Interviewer: The target is a bacterial four helix bundle protein: MRRRTKQAALRIIRLFQQLPRTGEASVLGKQLLRASTSVAANFRAACRGRSSAEWYAKLCIGVEEADETLFWLELLGDANIFSKARLANLEQEYKEIVSILASIRKKAKAKS

The starting binder is a nanobody, numbered sequentially along its chain: EVQLLESGGGEVQPGGSLRLSCAASGFTVSNRPMSWYRQAPGKQREWVSTINVRGTTLYAESVKGRFTISRDNAKNTLYLQMSSLRAEDTAVYYCAAKKGRRYGGSPTTTGGSLYWGQGTLVTVKP

This is the structural model for those sequences.
Amino acid sequence: MRRRTKQAALRIIRLFQQLPRTGEASVLGKQLLRASTSVAANFRAACRGRSSAEWYAKLCIGVEEADETLFWLELLGDANIFSKARLANLEQEYKEIVSILASIRKKAKAKS
Amino acid sequence: EVQLLESGGGEVQPGGSLRLSCAASGFTVSNRPMSWYRQAPGKQREWVSTINVRGTTLYAESVKGRFTISRDNAKNTLYLQMSSLRAEDTAVYYCAAKKGRRYGGSPTTTGGSLYWGQGTLVTVKP
């Protein structure tokens, strides 16, 4: 998961580099970059945490940021900035990341 | 359960104004991204505007400067203030909410990521 979230963030960075330098594309791109990199950073921090409370707190942030990343990807398609076909694989990857992190978080809460 | 109920649609002259409302239940409007979409007869549904949980607003180029998205957290309601209306703004307007919660709601496990309202018709007379 730590490697997977980092690799997904790198794919977002490559997508960001291809965005038009205009209006709403710039705003969406900045939001997308912030949220996607935050997923990887928070999961890495969760793995390095020394308590179940820190583990759970970082997982909560990771789930929320992954879900936000998915939303910005969907908006890029809905706003016709990129085609939905171009975004489909990356959208699917973040759907899976959200599901996996939410499952890990649920297990972490049950232990506390 | 999530429900979105649009109102405020109607007939208006070109250059006129309308305010659309979307009453939400089953979640708090400030806790997830909220959007307006529209669908003109015979056309695909198109994105109009979004407000995120931080209050950042985004607009389609065709409505920028004429439409304003906002929310009232006390009334749990999303708004679209429309002004300088044109014939091409004629459409059914839909309220949409991001599935899941910003603060650790259920995971998104289906293909669609939005809940949809029933829509409200806006007609700008030629």
């Amino acid at each position: 998961m730590r490697r997977r979230t980092k690799q997904a963030a790198l794919r977002i960075i490559r997508l960001f580099q291809q965005l038009p330098r205009t209006g709403e594309a710039s705003v969406l791109g900045k939001q997308l970059l912030r949220a996607s990199t935050s997923v990887a950073a928070n999961f890495r921090a969760a793995c390095r945490g020394r308590s179940s409370a820190e583990w759970y707190a970082k997982l909560c942030i990771g789930v929320e940021e992954a879900d936000e990343t998915l939303f910005w990807l969907e908006l890029l398609g809905d706003a016709n900035i990129f085609s939905k076909a171009r975004l489909a694989n990356l959208e699917q990857e973040y759907k899976e990341i959200v599901s996996i992190l939410a499952s890990i978080r649920k297990k972490a809460k049950a232990k506390s | 359960e999530v429900q979105l109920l649009e109102s405020g649609g109607g007939e208006v002259q070109p250059g006129g104004s309308l305010r659309l409302s979307c009453a939400a239940s089953g979640f708090t409007v400030s806790n997830r991204p909220m959007s307006w979409y529209r669908q003109a007869p015979g056309k695909q549904r198109e994105w109009v505007s979004t407000i995120n949980v931080r209050g950042t607003t985004l607009y389609a180029e065709s409505v920028k400067g004429r439409f304003t998205i906002s929310r009232d957290n006390a009334k749990n309601t999303l708004y679209l203030q429309m002004s300088s209306l044109r014939a091409e703004d004629t459409a059914v307007y839909y309220c949409a909410a991001k599935k899941g919660r910003r603060y650790g709601g259920s995971p998104t496990t289906t293909g669609g990521s939005l809940y949809w309202g029933q829509g409200t018709l806006v007609t700008v007379k030629p």

How does it sit?

Designer: All structures and binding effects here are computed, not measured. The nanobody lies across helices where an acidic rim borders a hydrophobic patch. Its P33, W47, T50 and N52 cover target F71, W72 and L75, while its L58 reaches V27 and L28. At the rim, binder R54 and K98 form salt bridges with E68 and D67, and binder Y37, Y59 and S113 hydrogen-bond to D78, E74's distant fellow acid E24, and E74, respectively.

Interviewer: What does R54→Y/T110→W do?

Designer: It gives a much poorer predicted binder, with no reliable pose. Tyrosine cannot keep R54's salt bridge to target E68, which may matter, though the bulky tryptophan replacing a largely uninvolved threonine could also contribute.

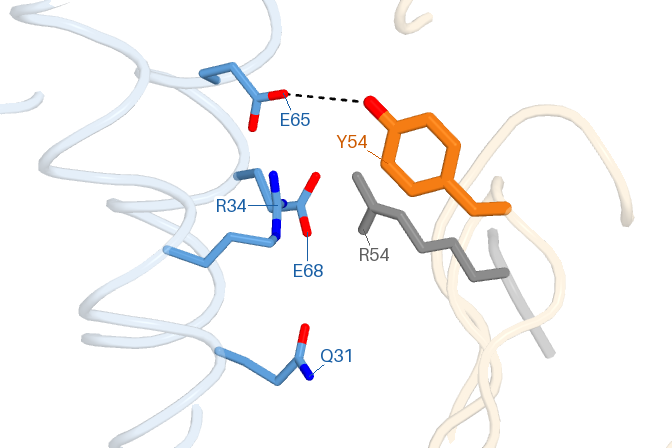
R54→Y near target R34 and E68, with the old side chain gray, the new one orange and target residues blue. In every panel, a dashed line is a polar contact in that particular model; some don't hold up in repeat predictions, and the text doesn't count them.

Interviewer: And Y59→N/R102→K?

Designer: This candidate is predicted to bind worse than the start. Y59 bonds to target E24 through backbone, and R102 only grazes target E64. The new placement is uncertain, so contacts don't explain the loss.

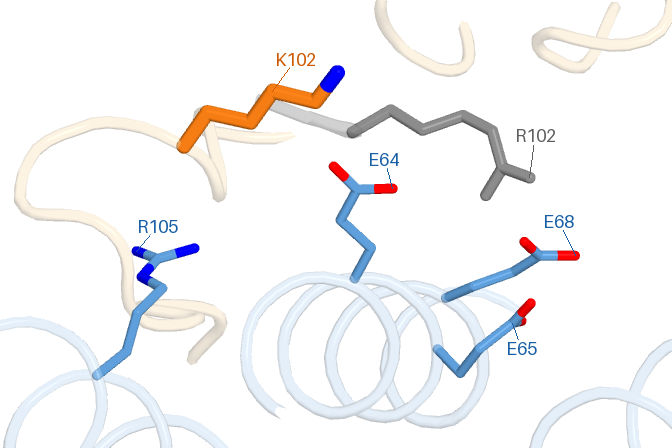
R102→K, overlaid on the earlier pose, near target E64 and E68.

Interviewer: What about S35→W/Y103→N?

Designer: Predicted binding is far worse. S35 just brushes target F71, and Y103 has no lasting partner. Tryptophan may crowd the patch, but there is no dependable pose to check.

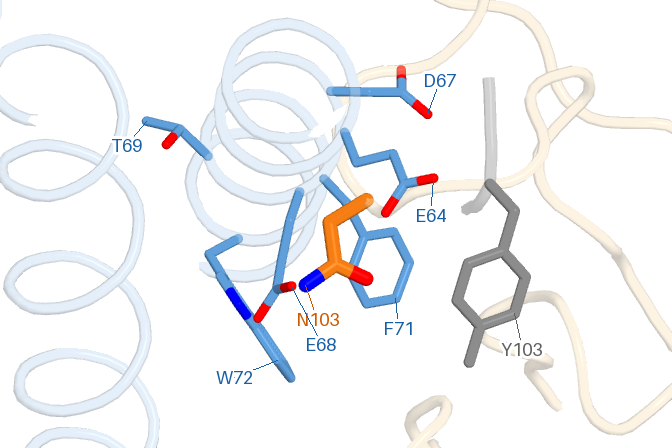
Y103→N, overlaid on the earlier pose, near target D67 and E68.

Interviewer: How does R54→K/L58→Y/G104→S fare?

Designer: It is a much poorer predicted binder, with unresolved placement. Lysine retains the charge, and G104 hardly meets the target. L58 nestles among target E24, V27, L28 and W72, where a rigid ring may fit badly.

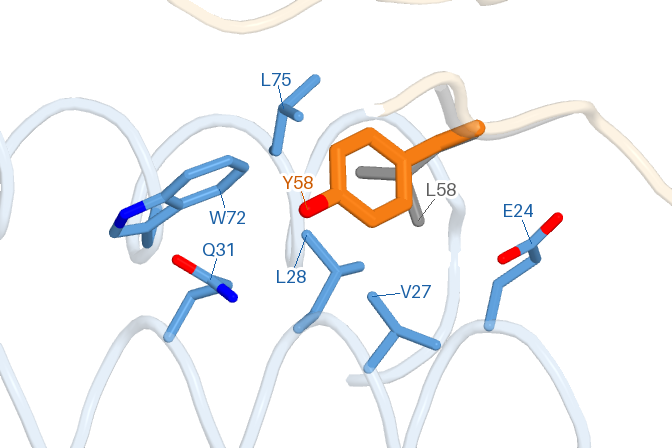
L58→Y, overlaid on the earlier pose, near target V27, L28 and W72.

Interviewer: And R54→W/G105→W?

Designer: It is predicted to bind far worse and finds no convincing pose. The charge that pairs with target E68 disappears, and a flexible glycine near target R105 becomes bulky. Either could be responsible.

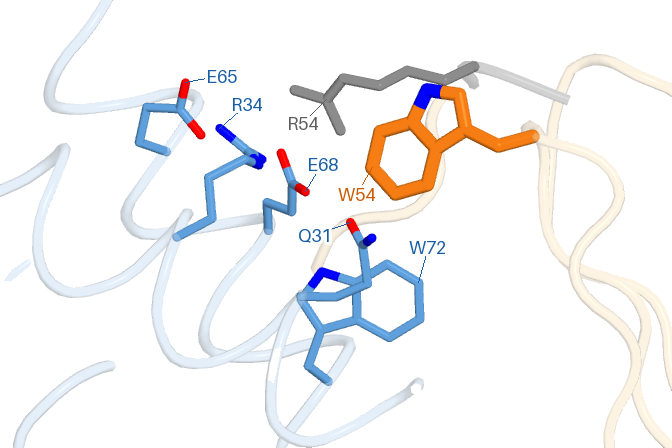
R54→W beside target R34, E68 and W72.

Interviewer: What happens with N52→M/R101→K/S113→R?

Designer: Predicted binding is about unchanged, so the start remains the current lead. Methionine rests on target W72 as asparagine does, and K101 gains a backbone hydrogen bond with target E64. R113 trades serine's hydrogen bond for salt bridges to target D67 and E74. However, the binder shifts and its T50 leaves target L75, perhaps offsetting those gains.

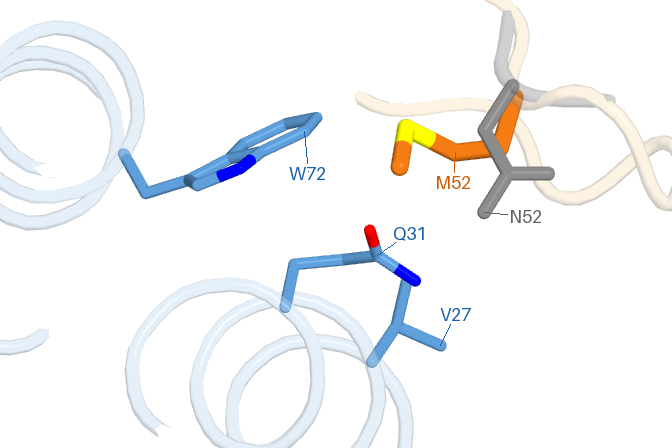
N52→M near target V27 and W72, with the old binder overlaid on the new pose.

Interviewer: And Y59→R/Y103→F/S113→P?

Designer: That is a poorer predicted binder, without a trustworthy pose. Proline removes the hydroxyl beside target E74 and constrains CDR3, while arginine may disturb the backbone bond with target E24.

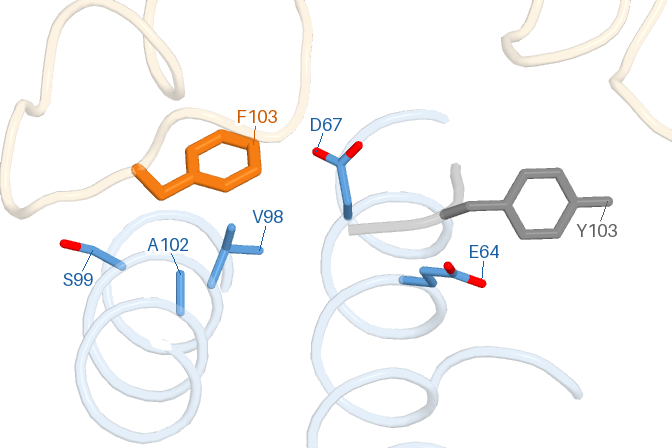
Y103→F, overlaid on the earlier pose, near target D67 and V98.

Interviewer: What about K98→Y/P107→G/T110→S?

Designer: It is predicted to bind worse. It gives up K98's salt bridge to target D67 and the proline resting on target A102. Glycine may loosen the loop, but with the pose uncertain, no mutation can be singled out.

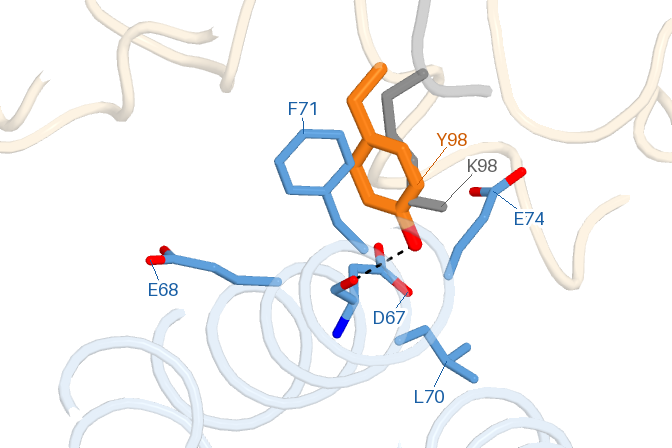
K98→Y beside target D67, E68 and F71.

Interviewer: And R54→Y/L58→R/P107→M?

Designer: This is a much poorer predicted binder, with no clear placement. Besides removing the bridge to target E68 and the proline against target A102, it introduces charge where leucine meets hydrophobic residues, plausibly a mismatch.

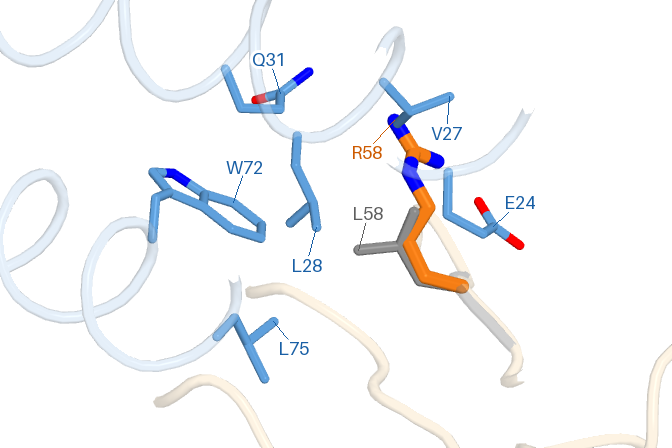
L58→R, overlaid on the earlier pose, near target V27, L28 and W72.

Interviewer: How about R102→G/T109→L?

Designer: Predicted binding is worse. The original residues only skim target E64 and S99, and the candidate has no reliable pose, so the cause is unclear.

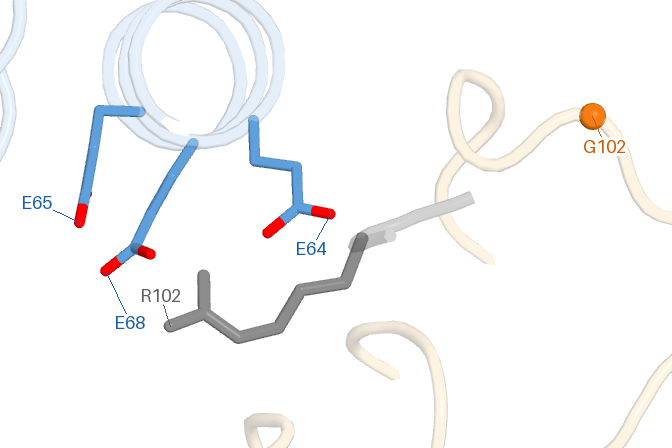
R102→G, overlaid on the earlier pose, near target E64, E65 and E68.

Interviewer: And R102→Y/S113→K?

Designer: It is a poorer predicted binder, and its placement is doubtful. A positive charge near target E64 goes, and long lysine may not reproduce serine's close hydrogen bond to target E74.

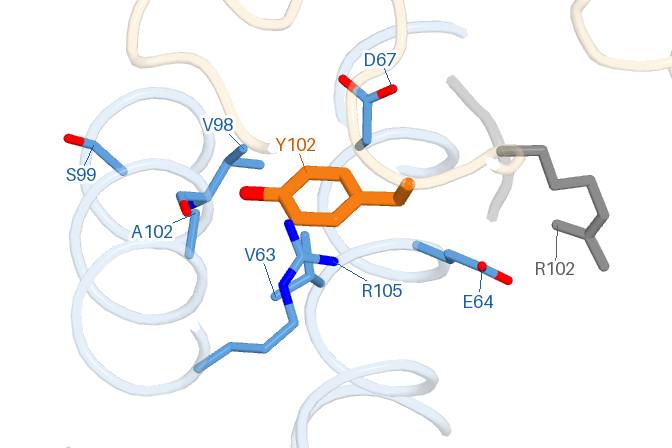
R102→Y, overlaid on the earlier pose, near target E64 and D67.

Interviewer: What does N52→T/T56→I/K98→Y do?

Designer: It is a much better predicted binder and becomes the current lead. In place of lysine's salt bridge, Y98 lies against target D67, E68 and F71, hydrogen-bonding to D67 and to the backbone of both acids. I56 settles onto target V27, which threonine only grazes, while T52 eases off target W72. The pose shifts, bringing binder S113 and L114 onto F71 and breaking R54's bridge to E68.

Tyrosine's ring and hydroxyl seem suited to this boundary between greasy and polar surface. Yet the same mutation appears in a poorer candidate, so its companions evidently matter.

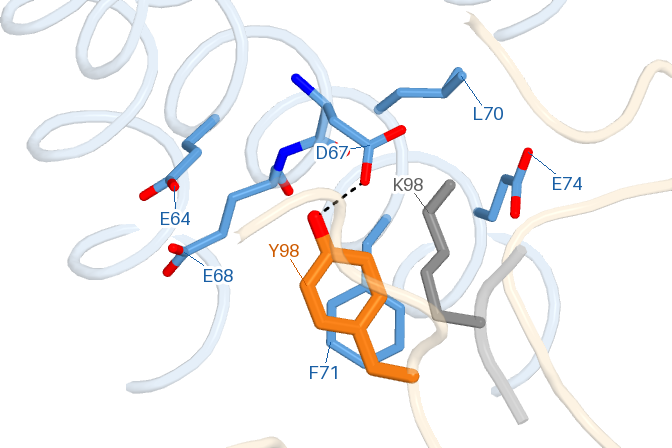
K98→Y among target D67, E68 and F71.

Interviewer: And R101→G/S113→T on that lead?

Designer: It is predicted to bind better, and both mutations carry forward. T113 keeps the hydrogen bond to target E74, adds a backbone one, and nestles against L70 as well as F71, plausibly helped by its extra methyl. Glycine surrenders R101's salt bridge to target D67, but binder T108 now hydrogen-bonds there, perhaps because room opens up.

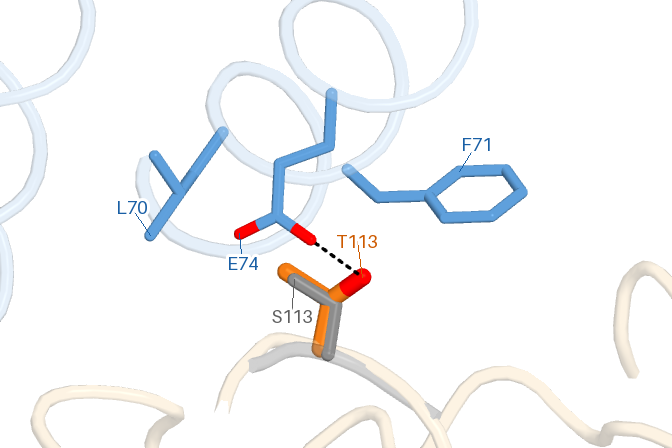
S113→T beside target L70, F71 and E74.

Interviewer: What about Y98→P/T113→L?

Designer: It is predicted to bind far worse than the current lead. Proline keeps only the contact with target F71, and leucine touches target L70 and E74 without hydrogen bonding. New contacts from binder residues 101 to 103 apparently cannot make up for losing both hydroxyls.

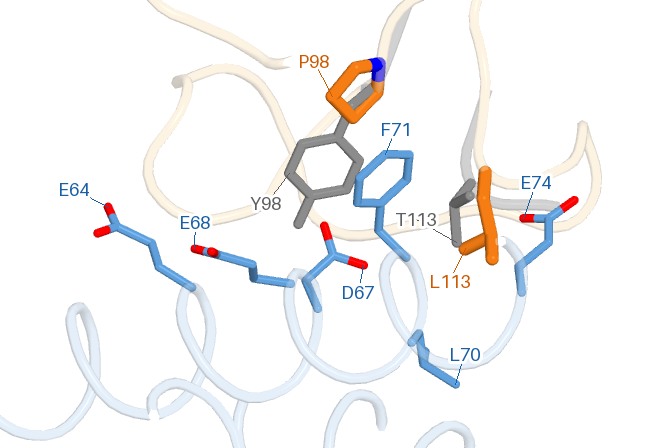
Y98→P/T113→L near target D67, F71 and E74.

Interviewer: And Y59→W/G112→A/T113→R?

Designer: That makes a much poorer predicted binder. R113 exchanges threonine's hydrogen bonds for salt bridges to target D67 and E74, while A112 has no stable partner. Target E24 loses its links to binder residues 59 and K64, and binder T108 loses its backbone bond with D67. These losses may outweigh the charge pairing.

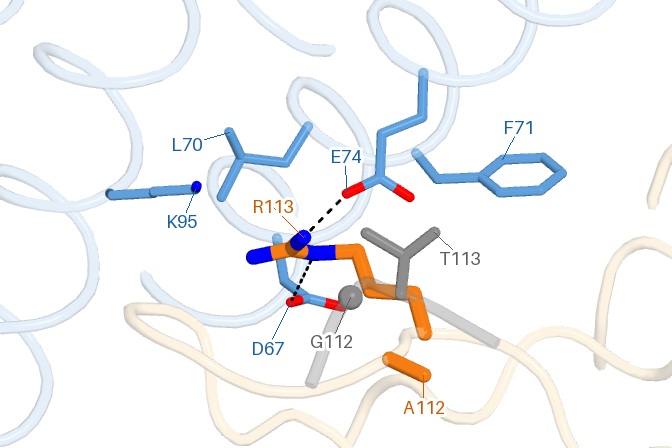
G112→A/T113→R near target D67, L70 and E74.

Interviewer: How does L58→M/P107→H/T113→L fare?

Designer: Predicted binding is far worse. Methionine trades target E24 for W72, and histidine meets target V63 and V98. The hydrogen bonds from binder T113 to E74 and T108 to D67 vanish, a likely cost, though the mutations aren't separated.

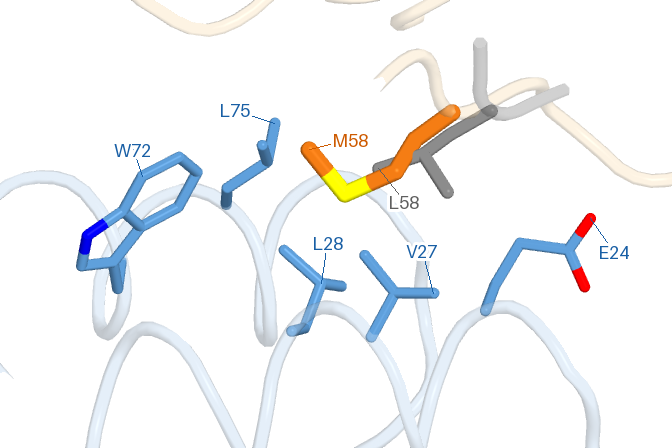
L58→M among target V27, L28 and W72.

Interviewer: And P107→G/T108→S/L114→K?

Designer: It is a poorer predicted binder. K114 bridges to target E74 and D78 but abandons leucine's contact with F71. Binder residues 107 and 108 disengage, and as the pose shifts, I56 leaves target V27. The new salt bridges seem a poor trade for that fit.

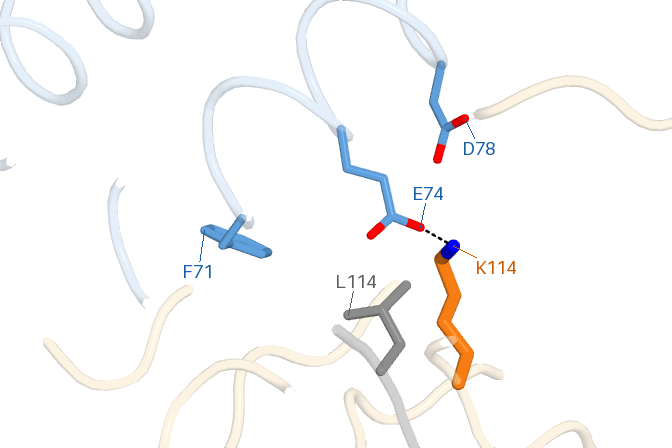
L114→K beside target F71, E74 and D78.

Interviewer: What about Y59→F/T109→S/L114→F?

Designer: It is predicted to bind worse. F59 preserves the backbone bond with target E24, and F114 still meets target F71. Serine loses most of threonine's contact with target V98 and S99, while binder Y98 and T113 no longer press against D67 and L70, respectively, suggesting a looser CDR3.

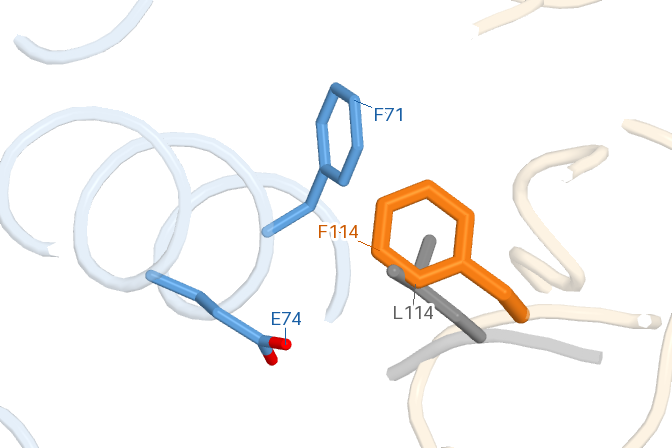
L114→F beside target F71 and E74.

Interviewer: Which design comes out best overall?

Designer: The one carrying N52→T/T56→I/K98→Y/R101→G/S113→T, a much better predicted binder than the start, with a confidently modelled interface: EVQLLESGGGEVQPGGSLRLSCAASGFTVSNRPMSWYRQAPGKQREWVSTITVRGITLYAESVKGRFTISRDNAKNTLYLQMSSLRAEDTAVYYCAAYKGGRYGGSPTTTGGTLYWGQGTLVTVKP

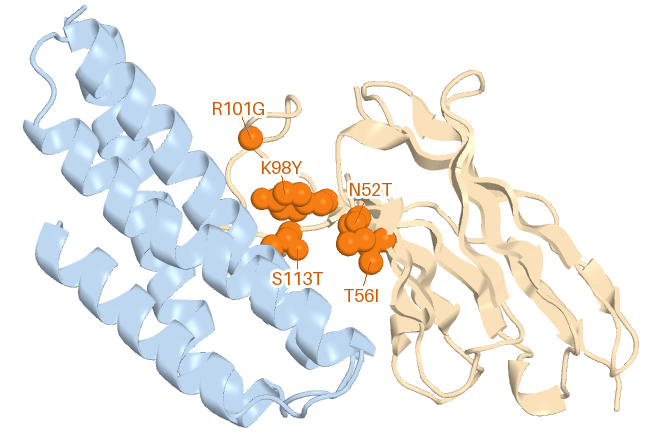
The whole final complex, target pale blue and binder pale orange, with side chains that differ from the start as orange spheres.

Interviewer: So what does this target want from a binder?

Designer: The predictions favor snug cover of the hydrophobic patch. Binder P33, W47, T50 and L114 cover target F71, W72 and L75, and the aliphatic I56 and L58 cover the area around target V27.

At the acidic rim, they favor well-placed hydroxyl side chains on the binder: tyrosine at 98 and threonine at 108 for D67, threonine at 113 for E74, and Y37 for D78. Binder Y59 and K64 hold E24, R102 pairs with E68, and T109 rests on V98 and S99.

They disfavor candidates with aromatics at binder position 54, replacements for L58 or P107, or leucine at 113, and adding positive charge at 113 or 114 brings no predicted gain despite the nearby acids. Because the mutations all come in groups, each single-position preference remains an inference.